Changing a nanobody's side chains against a phage tail terminator

The target is a tail terminator protein, or possibly one domain of it, from an unclassified member of the Zierdtviridae. The binder is a nanobody of 112 residues, numbered sequentially along its chain and not by an antibody scheme.

Target sequence: MSEWHGAPYPDFEKVVGTLLRPLVAYDEHIGNFLVAGYDQIAATMEEGTPFITILKRGGPIDPDDFTAYPLIEVSCWGKSRPVAVKAETDVLGLMMSAAATEVDGALIDSVEDLTGSEEVNLENPDDRCVTRMFRLGFRPQYPD

Starting nanobody: EVQLVESGGGLVQAGGSLRLSCVASGITDGLNFMAWYRQPPGNERDWVATILGSNTAYADSVKGRFTVSRDNAKNTLYLQMNSLEPEDTATYYCWDVNRRIWGQGTLVTVSS

Folding the sequences together gives this model.
């Protein structure tokens, strides 16, 4: 009942979450959470631990071969700028190594770094956030 | 069930080398996405290295000294550690990322 028959694509944010999971200490330090919950999470974070958020920002489907090209925003958060920047450096390395690999049962066809590093202005100045936009490629996953 | 068992830890002098193994049992579809972590005494668990398909990634602190590799015929993940420093002292864990399964750990002590 809860599963789409004929659904062609994976959950892009979940796949990227699995890919980047090694970069954080705990499951609750990575996910597709909206920024609104971050302050509460940050109040419980330790000084040296990063938090990673993953958000799909659109992206087209190629009309000829139906490859999806989601735009994925990866944001790295920390109690200090060095923590956030180190996490983002590791994100870049791992993301760029993922082309032509299988993660969470999905084949990642391609990975492109679109924007480079960009620091985000936050309402809470004690927390630091750096972000980077990627374009990934996923071919449709037809059911048997 | 799938189980991961690390081995190869021990006492080694600074500058020495050690090879850790992580043997997976209960699987038939290979070790596609695996990671090594380490936990220094009294500290948090830190990421060390990842192998994903044929690609590898390393924490800056171990680049050039550590090499992750895999033998799918033996369902075994390896971590070759060279030029060891006292700061490398930790319990080392392997992690199956997709299955979310940890090994039990193997202790590495690097003396000066």
């Amino acid at each position: 009942m809860s599963e789409w028959h004929g659904a062609p694509y994976p959950d892009f944010e979940k796949v990227v979450g699995t890919l980047l999971r090694p970069l954080v200490a705990y499951d609750e330090h990575i996910g597709n959470f909206l920024v609104a919950g971050y302050d509460q999470i940050a109040a419980t974070m330790e000084e040296g631990t990063p938090f990673i958020t993953i958000l799909k920002r659109g992206g087209p489907i190629d009309p000829d071969d139906f490859t999806a090209y989601p735009l994925i925003e990866v944001s790295c958060w920390g109690k200090s700028r060095p923590v956030a920047v180190k996490a983002e450096t590791d994100v870049l390395g791992l993301m760029m190594s993922a082309a032509a690999t299988e993660v969470d049962g999905a084949l990642i066809d391609s990975v492109e770094d679109l924007t480079g590093s960009e620091e985000v202005n936050l309402e809470n100045p004690d927390d630091r956030c750096v972000t980077r936009m990627f374009r990934l490629g996923f071919r449709p996953q037809y059911p048997d | 069930e799938v189980q991961l068992v690390e081995s190869g830890g021990g006492l080694v002098q600074a500058g020495g080398s050690l090879r850790l193994s992580c043997v997976a049992s209960g699987i038939t579809d290979g070790l596609n996405f695996m990671a090594w972590y380490r936990q220094p005494p009294g500290n948090e668990r830190d990421w060390v290295a990842t192998i994903l398909g044929s690609n590898t990634a390393y924490a800056d602190s171990v680049k050039g000294r550590f090499t992750v590799s895999r033998d799918n015929a033996k369902n075994t993940l390896y971590l070759q550690m060279n030029s060891l420093e006292p700061e490398d002292t930790a319990t080392y864990y392997c992690w199956d990322v997709n299955r979310r399964i940890w090994g039990q750990g193997t202790l590495v002590t690097v003396s000066s």

The site spans two helical stretches of the target, one carrying Thr18, Leu19, Arg21, Pro22 and Leu23, the other Asp90, Gly93, Leu94 and Ser97. Beside them lie a strand from Thr101 to Val103 and loop residues including Tyr26, Asp27 and Asp104. The nanobody meets this surface with its framework and its three binding loops, CDR1, CDR2 and CDR3. Every structure and outcome here is computed, not measured. Each design makes one change to the running best, which begins as the starting nanobody.

The first design changes valine 97 to alanine in CDR3, and the predicted outcome, compared with the running best, is a loss. Valine rests against the target's Pro22, whereas alanine only grazes Thr18. The binder's Trp95 picks up contact with the target's Arg21 and Pro22, but this apparently does not make up for the shorter side chain. Valine stays.

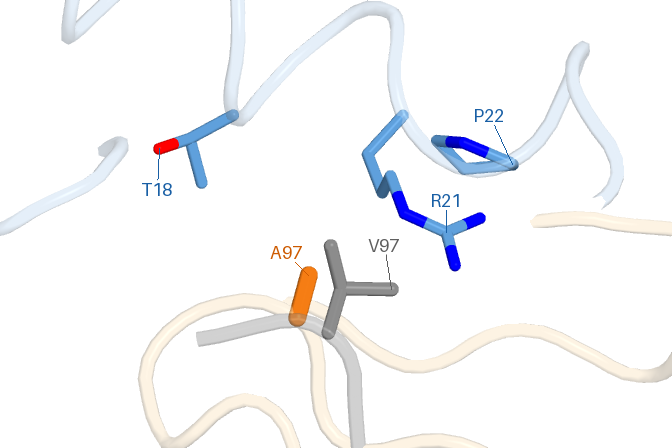
Valine 97 to alanine near the target's Thr18, Arg21 and Pro22, with the old side chain gray, the new one orange and target residues blue. Only one of the repeated predictions is pictured each time, with dashes for its possible hydrogen bonds; a bond that most other predictions lack is treated as absent in the text.

In CDR2, there is reason to expect that changing leucine 52 to isoleucine makes binding stronger. Leucine touches the target's Ala98, Thr101 and Val103, while isoleucine keeps only Thr101, so the contacts do not explain the gain. Isoleucine is the same size but branches nearer the backbone, which may suit the space better. This design becomes the running best.

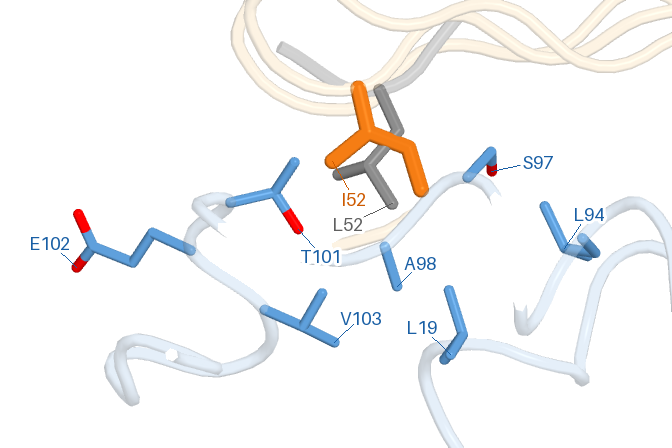
Leucine 52 to isoleucine, with the target's Ala98, Thr101 and Val103.

With asparagine 98 changed to tyrosine in CDR3, the variant is predicted to bind far less strongly than the running best. Asparagine hydrogen-bonds to the backbone of the target's Asp104. The variant cannot be placed on the target with confidence, so its contacts are unknown, but a large ring is plausibly a poor substitute for a short amide so near the target's main chain. Asparagine is kept.

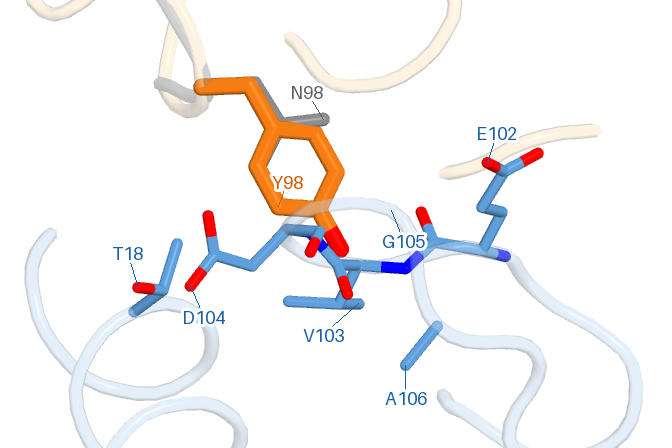
Asparagine 98 to tyrosine, laid onto the earlier design's pose beside the target's Glu102, Val103 and Asp104.

For asparagine 98 to isoleucine, the computed outcome against the running best is a large loss. Again no reliable arrangement emerges. Isoleucine is much closer to asparagine in size, but its side chain cannot hydrogen-bond to the target's Asp104 backbone. Bulk alone therefore seems an incomplete explanation, and the amide itself probably matters. The change is dropped.

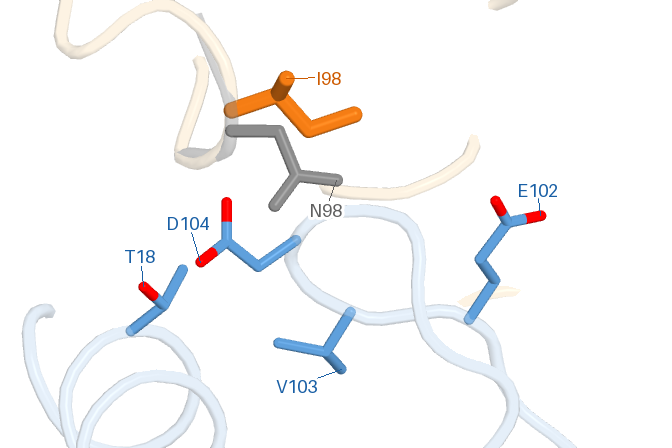
Asparagine 98 to isoleucine, laid onto the earlier design's pose beside the target's Val103 and Asp104.

Back in CDR2, changing isoleucine 52 to phenylalanine is expected to make binding much weaker. Isoleucine lies against the target's Thr101, while the variant's position on the target is uncertain. Both side chains are hydrophobic, so the likely difficulty is fitting a broad, rigid ring where a compact chain sits. Isoleucine remains.

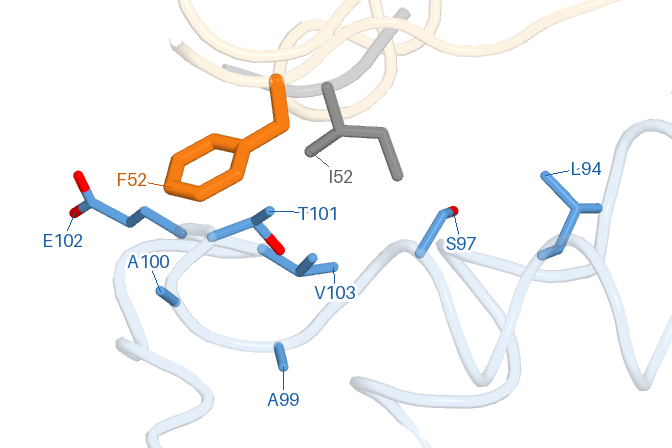
Isoleucine 52 to phenylalanine, with the target's Leu94, Ser97, Thr101 and Val103.

Changing alanine 57 to valine, also in CDR2, gives a variant predicted to bind more strongly than the running best. Alanine touches the target's Leu94, and valine reaches Gly93 as well. Glycine has no side chain, so it leaves a shallow spot on the helix that valine's methyl groups can plausibly cover. The binder's Asn98 also gains a hydrogen bond to the backbone of the target's Glu102. The new running best carries both Ile52 and Val57.

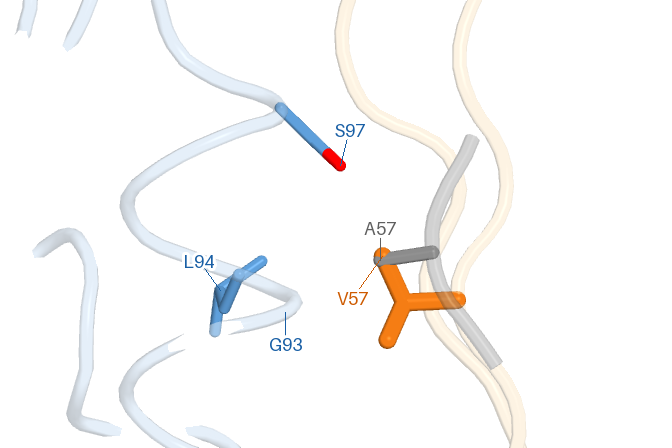
Alanine 57 to valine, with the target's Gly93, Leu94 and Ser97.

The predicted outcome for arginine 99 to asparagine in CDR3, set against the running best, is a wash. Neither side chain makes lasting contact with the target, which probably explains why removing a positive charge matters so little. Arginine is retained.

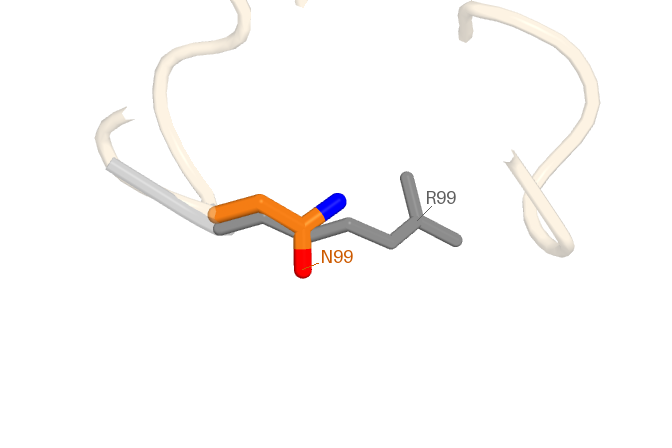
Arginine 99 to asparagine, with no target residue close enough to be drawn.

Asparagine 98 to tyrosine, now made in the design containing Val57, is expected to weaken binding greatly. Here asparagine hydrogen-bonds to the backbone of the target's Glu102 and Asp104 and leans on Val103. Tyrosine once more leaves the complex without a dependable arrangement. The change at position 57 evidently does not make the amide dispensable, and Asn98 stays.

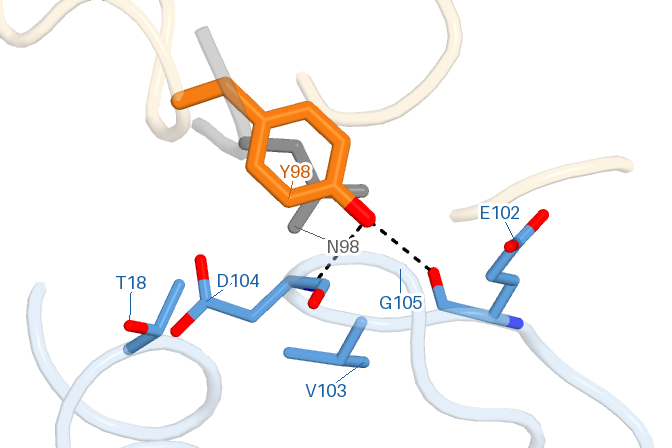
Asparagine 98 to tyrosine in the Val57 design, with the target's Glu102, Val103 and Asp104.

When glycine 53 is changed to leucine in CDR2, the variant is predicted to bind far less strongly than the running best. Glycine only brushes the target's Thr101, and the variant has no trustworthy placement. There may be little room for a side chain, or the loop may need a backbone bend that glycine adopts most easily. Leucine is set aside.

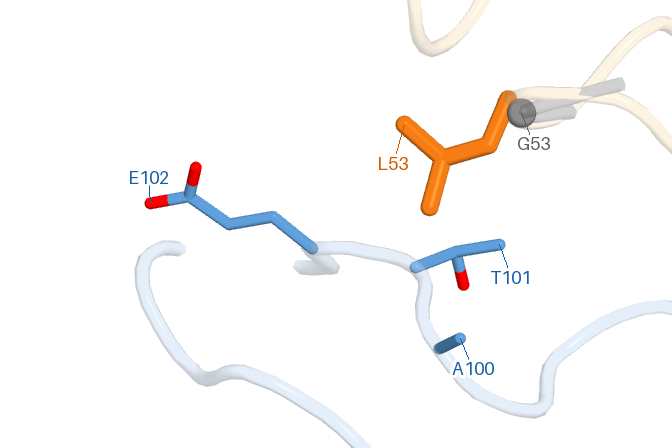
Glycine 53 to leucine, laid onto the earlier design's pose near the target's Ala100, Thr101 and Glu102.

For glycine 53 to aspartate, the modelled outcome relative to the running best is a large loss. Aspartate does press against the target's Thr101, but the binder's Ile52 loses the touch it has on Ser97 in the running best, and its Asn98 loses the bond to Glu102. Since both a greasy and a charged replacement fare badly, glycine's small size or flexibility is the likely requirement. Gly53 is kept.

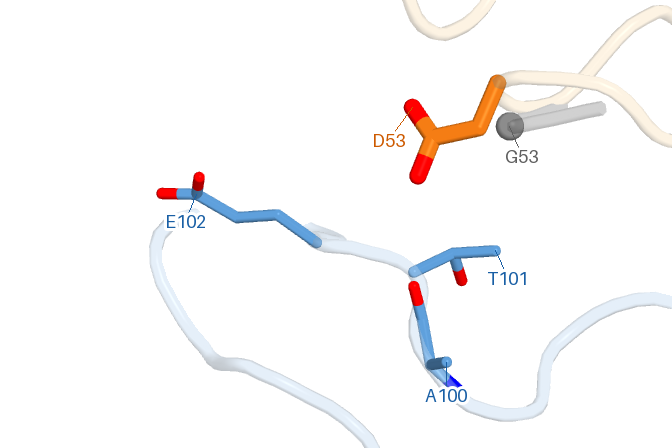
Glycine 53 to aspartate, with the target's Ala100, Thr101 and Glu102.

There is reason to expect that changing valine 57 to phenylalanine makes binding weaker. The ring keeps the target's Gly93 and Leu94 and adds Ser97. Elsewhere, the binder's Tyr37, Asp60 and Val97 gain contacts with the target's Arg21, Lys86 and Thr18, respectively. However, the binder's Thr50 comes off Leu94 and its Ile52 comes off Ser97. The ring seems to win its contacts at the expense of its CDR2 neighbors, so valine remains.

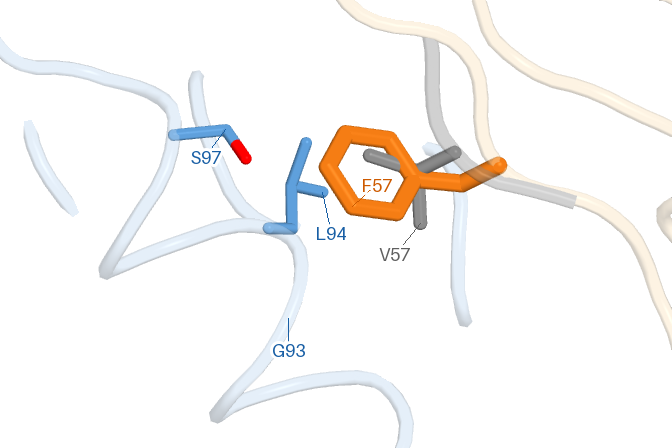
Valine 57 to phenylalanine, with the target's Gly93, Leu94 and Ser97.

In CDR1, changing phenylalanine 33 to isoleucine gives a variant predicted to bind much less strongly than the running best. Phenylalanine spans the target's Leu19, Pro22 and Val103, bridging helix and strand, while isoleucine reaches only Val103. The binder's Val97 gains contact with the target's Thr18, and its Arg100 comes near the target's Lys14, a like charge. This hydrophobic patch appears to need the ring's reach, and phenylalanine stays.

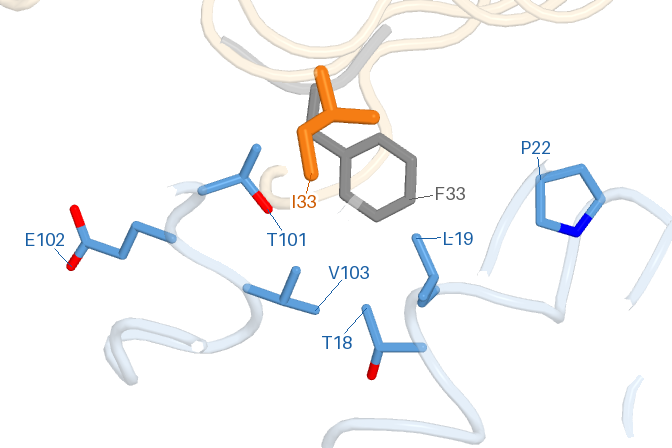
Phenylalanine 33 to isoleucine, with the target's Leu19, Pro22 and Val103.

The computed outcome for threonine 50 to leucine in CDR2, compared with the running best, is about even. Threonine sits against the target's Leu94, and leucine extends to Pro22 too. A nonpolar side chain suits these neighbors, yet the added contact brings no clear benefit, and the contacts do not show why. Threonine is retained.

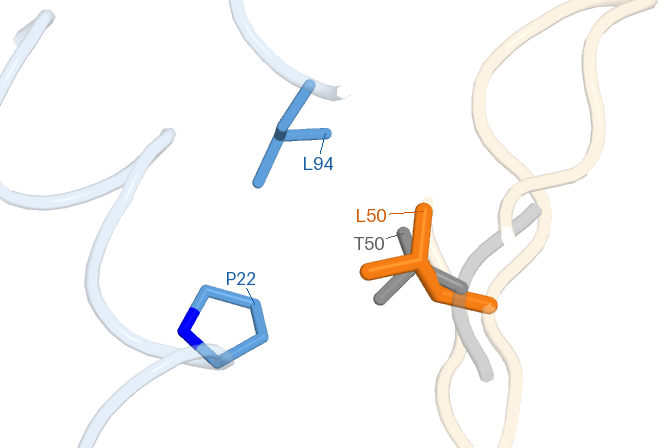
Threonine 50 to leucine, with the target's Pro22 and Leu94.

Changing isoleucine 52 to serine is expected to make binding far weaker. Isoleucine lies against the target's Ser97 and Thr101. Serine keeps Thr101 and hydrogen-bonds to the Ser97 backbone, but the whole nanobody shifts. Its Phe33, Tyr37 and Trp47 lose contacts with the target's Pro22, while Phe33 moves onto Ala98 and Thr101 and its Glu44 meets the target's Gly48. Taken with the other variants at position 52, this suggests that a medium-sized hydrophobic side chain helps seat the binder. Isoleucine stays.

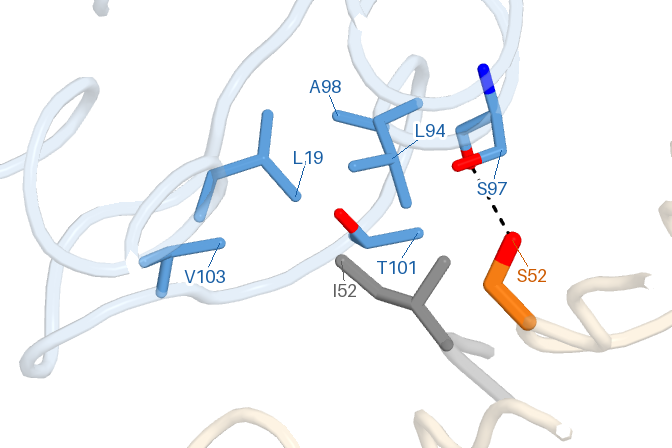
Isoleucine 52 to serine, with the target's Ser97, Ala98 and Thr101.

With valine 57 changed to tyrosine, the variant is predicted to bind far less strongly than the running best. Tyrosine keeps the target's Gly93 but leaves Leu94, lying against Asp90 and hydrogen-bonding to it and to the Thr89 backbone. The binder's Asn32 gains a bond to the target's Glu102 backbone, while its Trp47 loses contact with Asp90. As with phenylalanine, the ring seems too large for a spot that valine fills, and new hydrogen bonds do not compensate. The change is dropped.

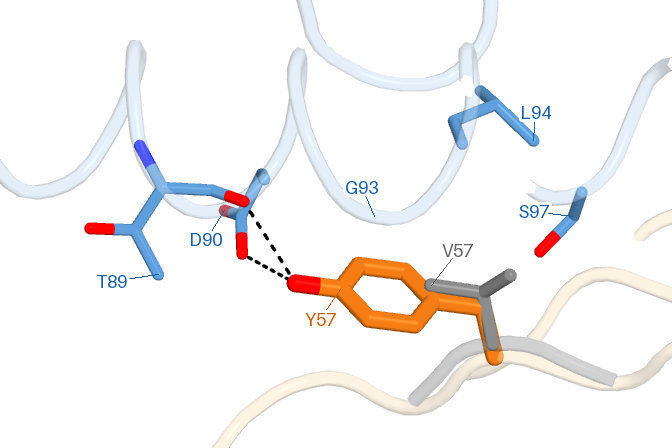
Valine 57 to tyrosine, with the target's Thr89, Asp90, Gly93 and Leu94.

The best design overall carries leucine 52 to isoleucine and alanine 57 to valine. It is predicted to bind far better than the starting nanobody, with moderate confidence in the modelled interface.

Final nanobody: EVQLVESGGGLVQAGGSLRLSCVASGITDGLNFMAWYRQPPGNERDWVATIIGSNTVYADSVKGRFTVSRDNAKNTLYLQMNSLEPEDTATYYCWDVNRRIWGQGTLVTVSS

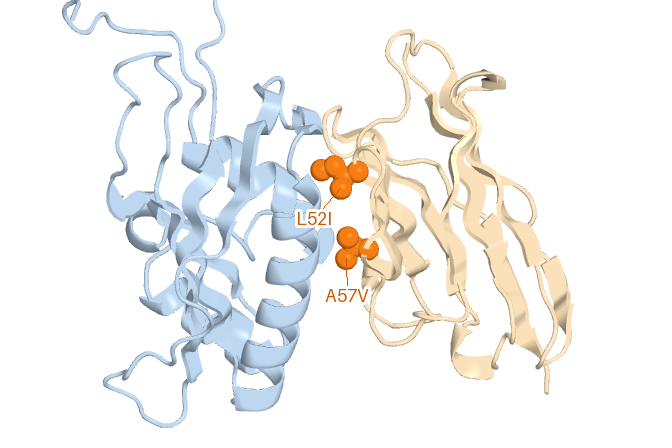
The whole final complex, with the target pale blue, the binder pale orange and the changed side chains, Ile52 and Val57, as orange spheres.

Against this target, the predictions favor close hydrophobic cover around Pro22 and the helix bearing Leu94. On the binder, that means an aromatic ring at position 33 to span the target's Leu19, Pro22 and Val103, and valine over alanine at 97. The binder's Tyr37, Trp47 and Trp95 also gather around Pro22, though their importance is untested. In CDR2, compact branched side chains do best: isoleucine at 52 against the target's Ser97 and Thr101, and valine at 57 over Gly93 and Leu94. Along the target's backbone from Glu102 to Asp104, the predictions favor the hydrogen-bonding amide of the binder's Asn98. Binder positions 50 and 99 each tolerate the one alternative tried.

The predictions argue against rings at binder positions 52, 57 and 98, serine at 52, isoleucine at 33 or 98, and replacing Gly53. They favor side chains that fit without displacing their neighbors, since an added contact or hydrogen bond can come with weaker predicted binding when the surrounding packing is disturbed.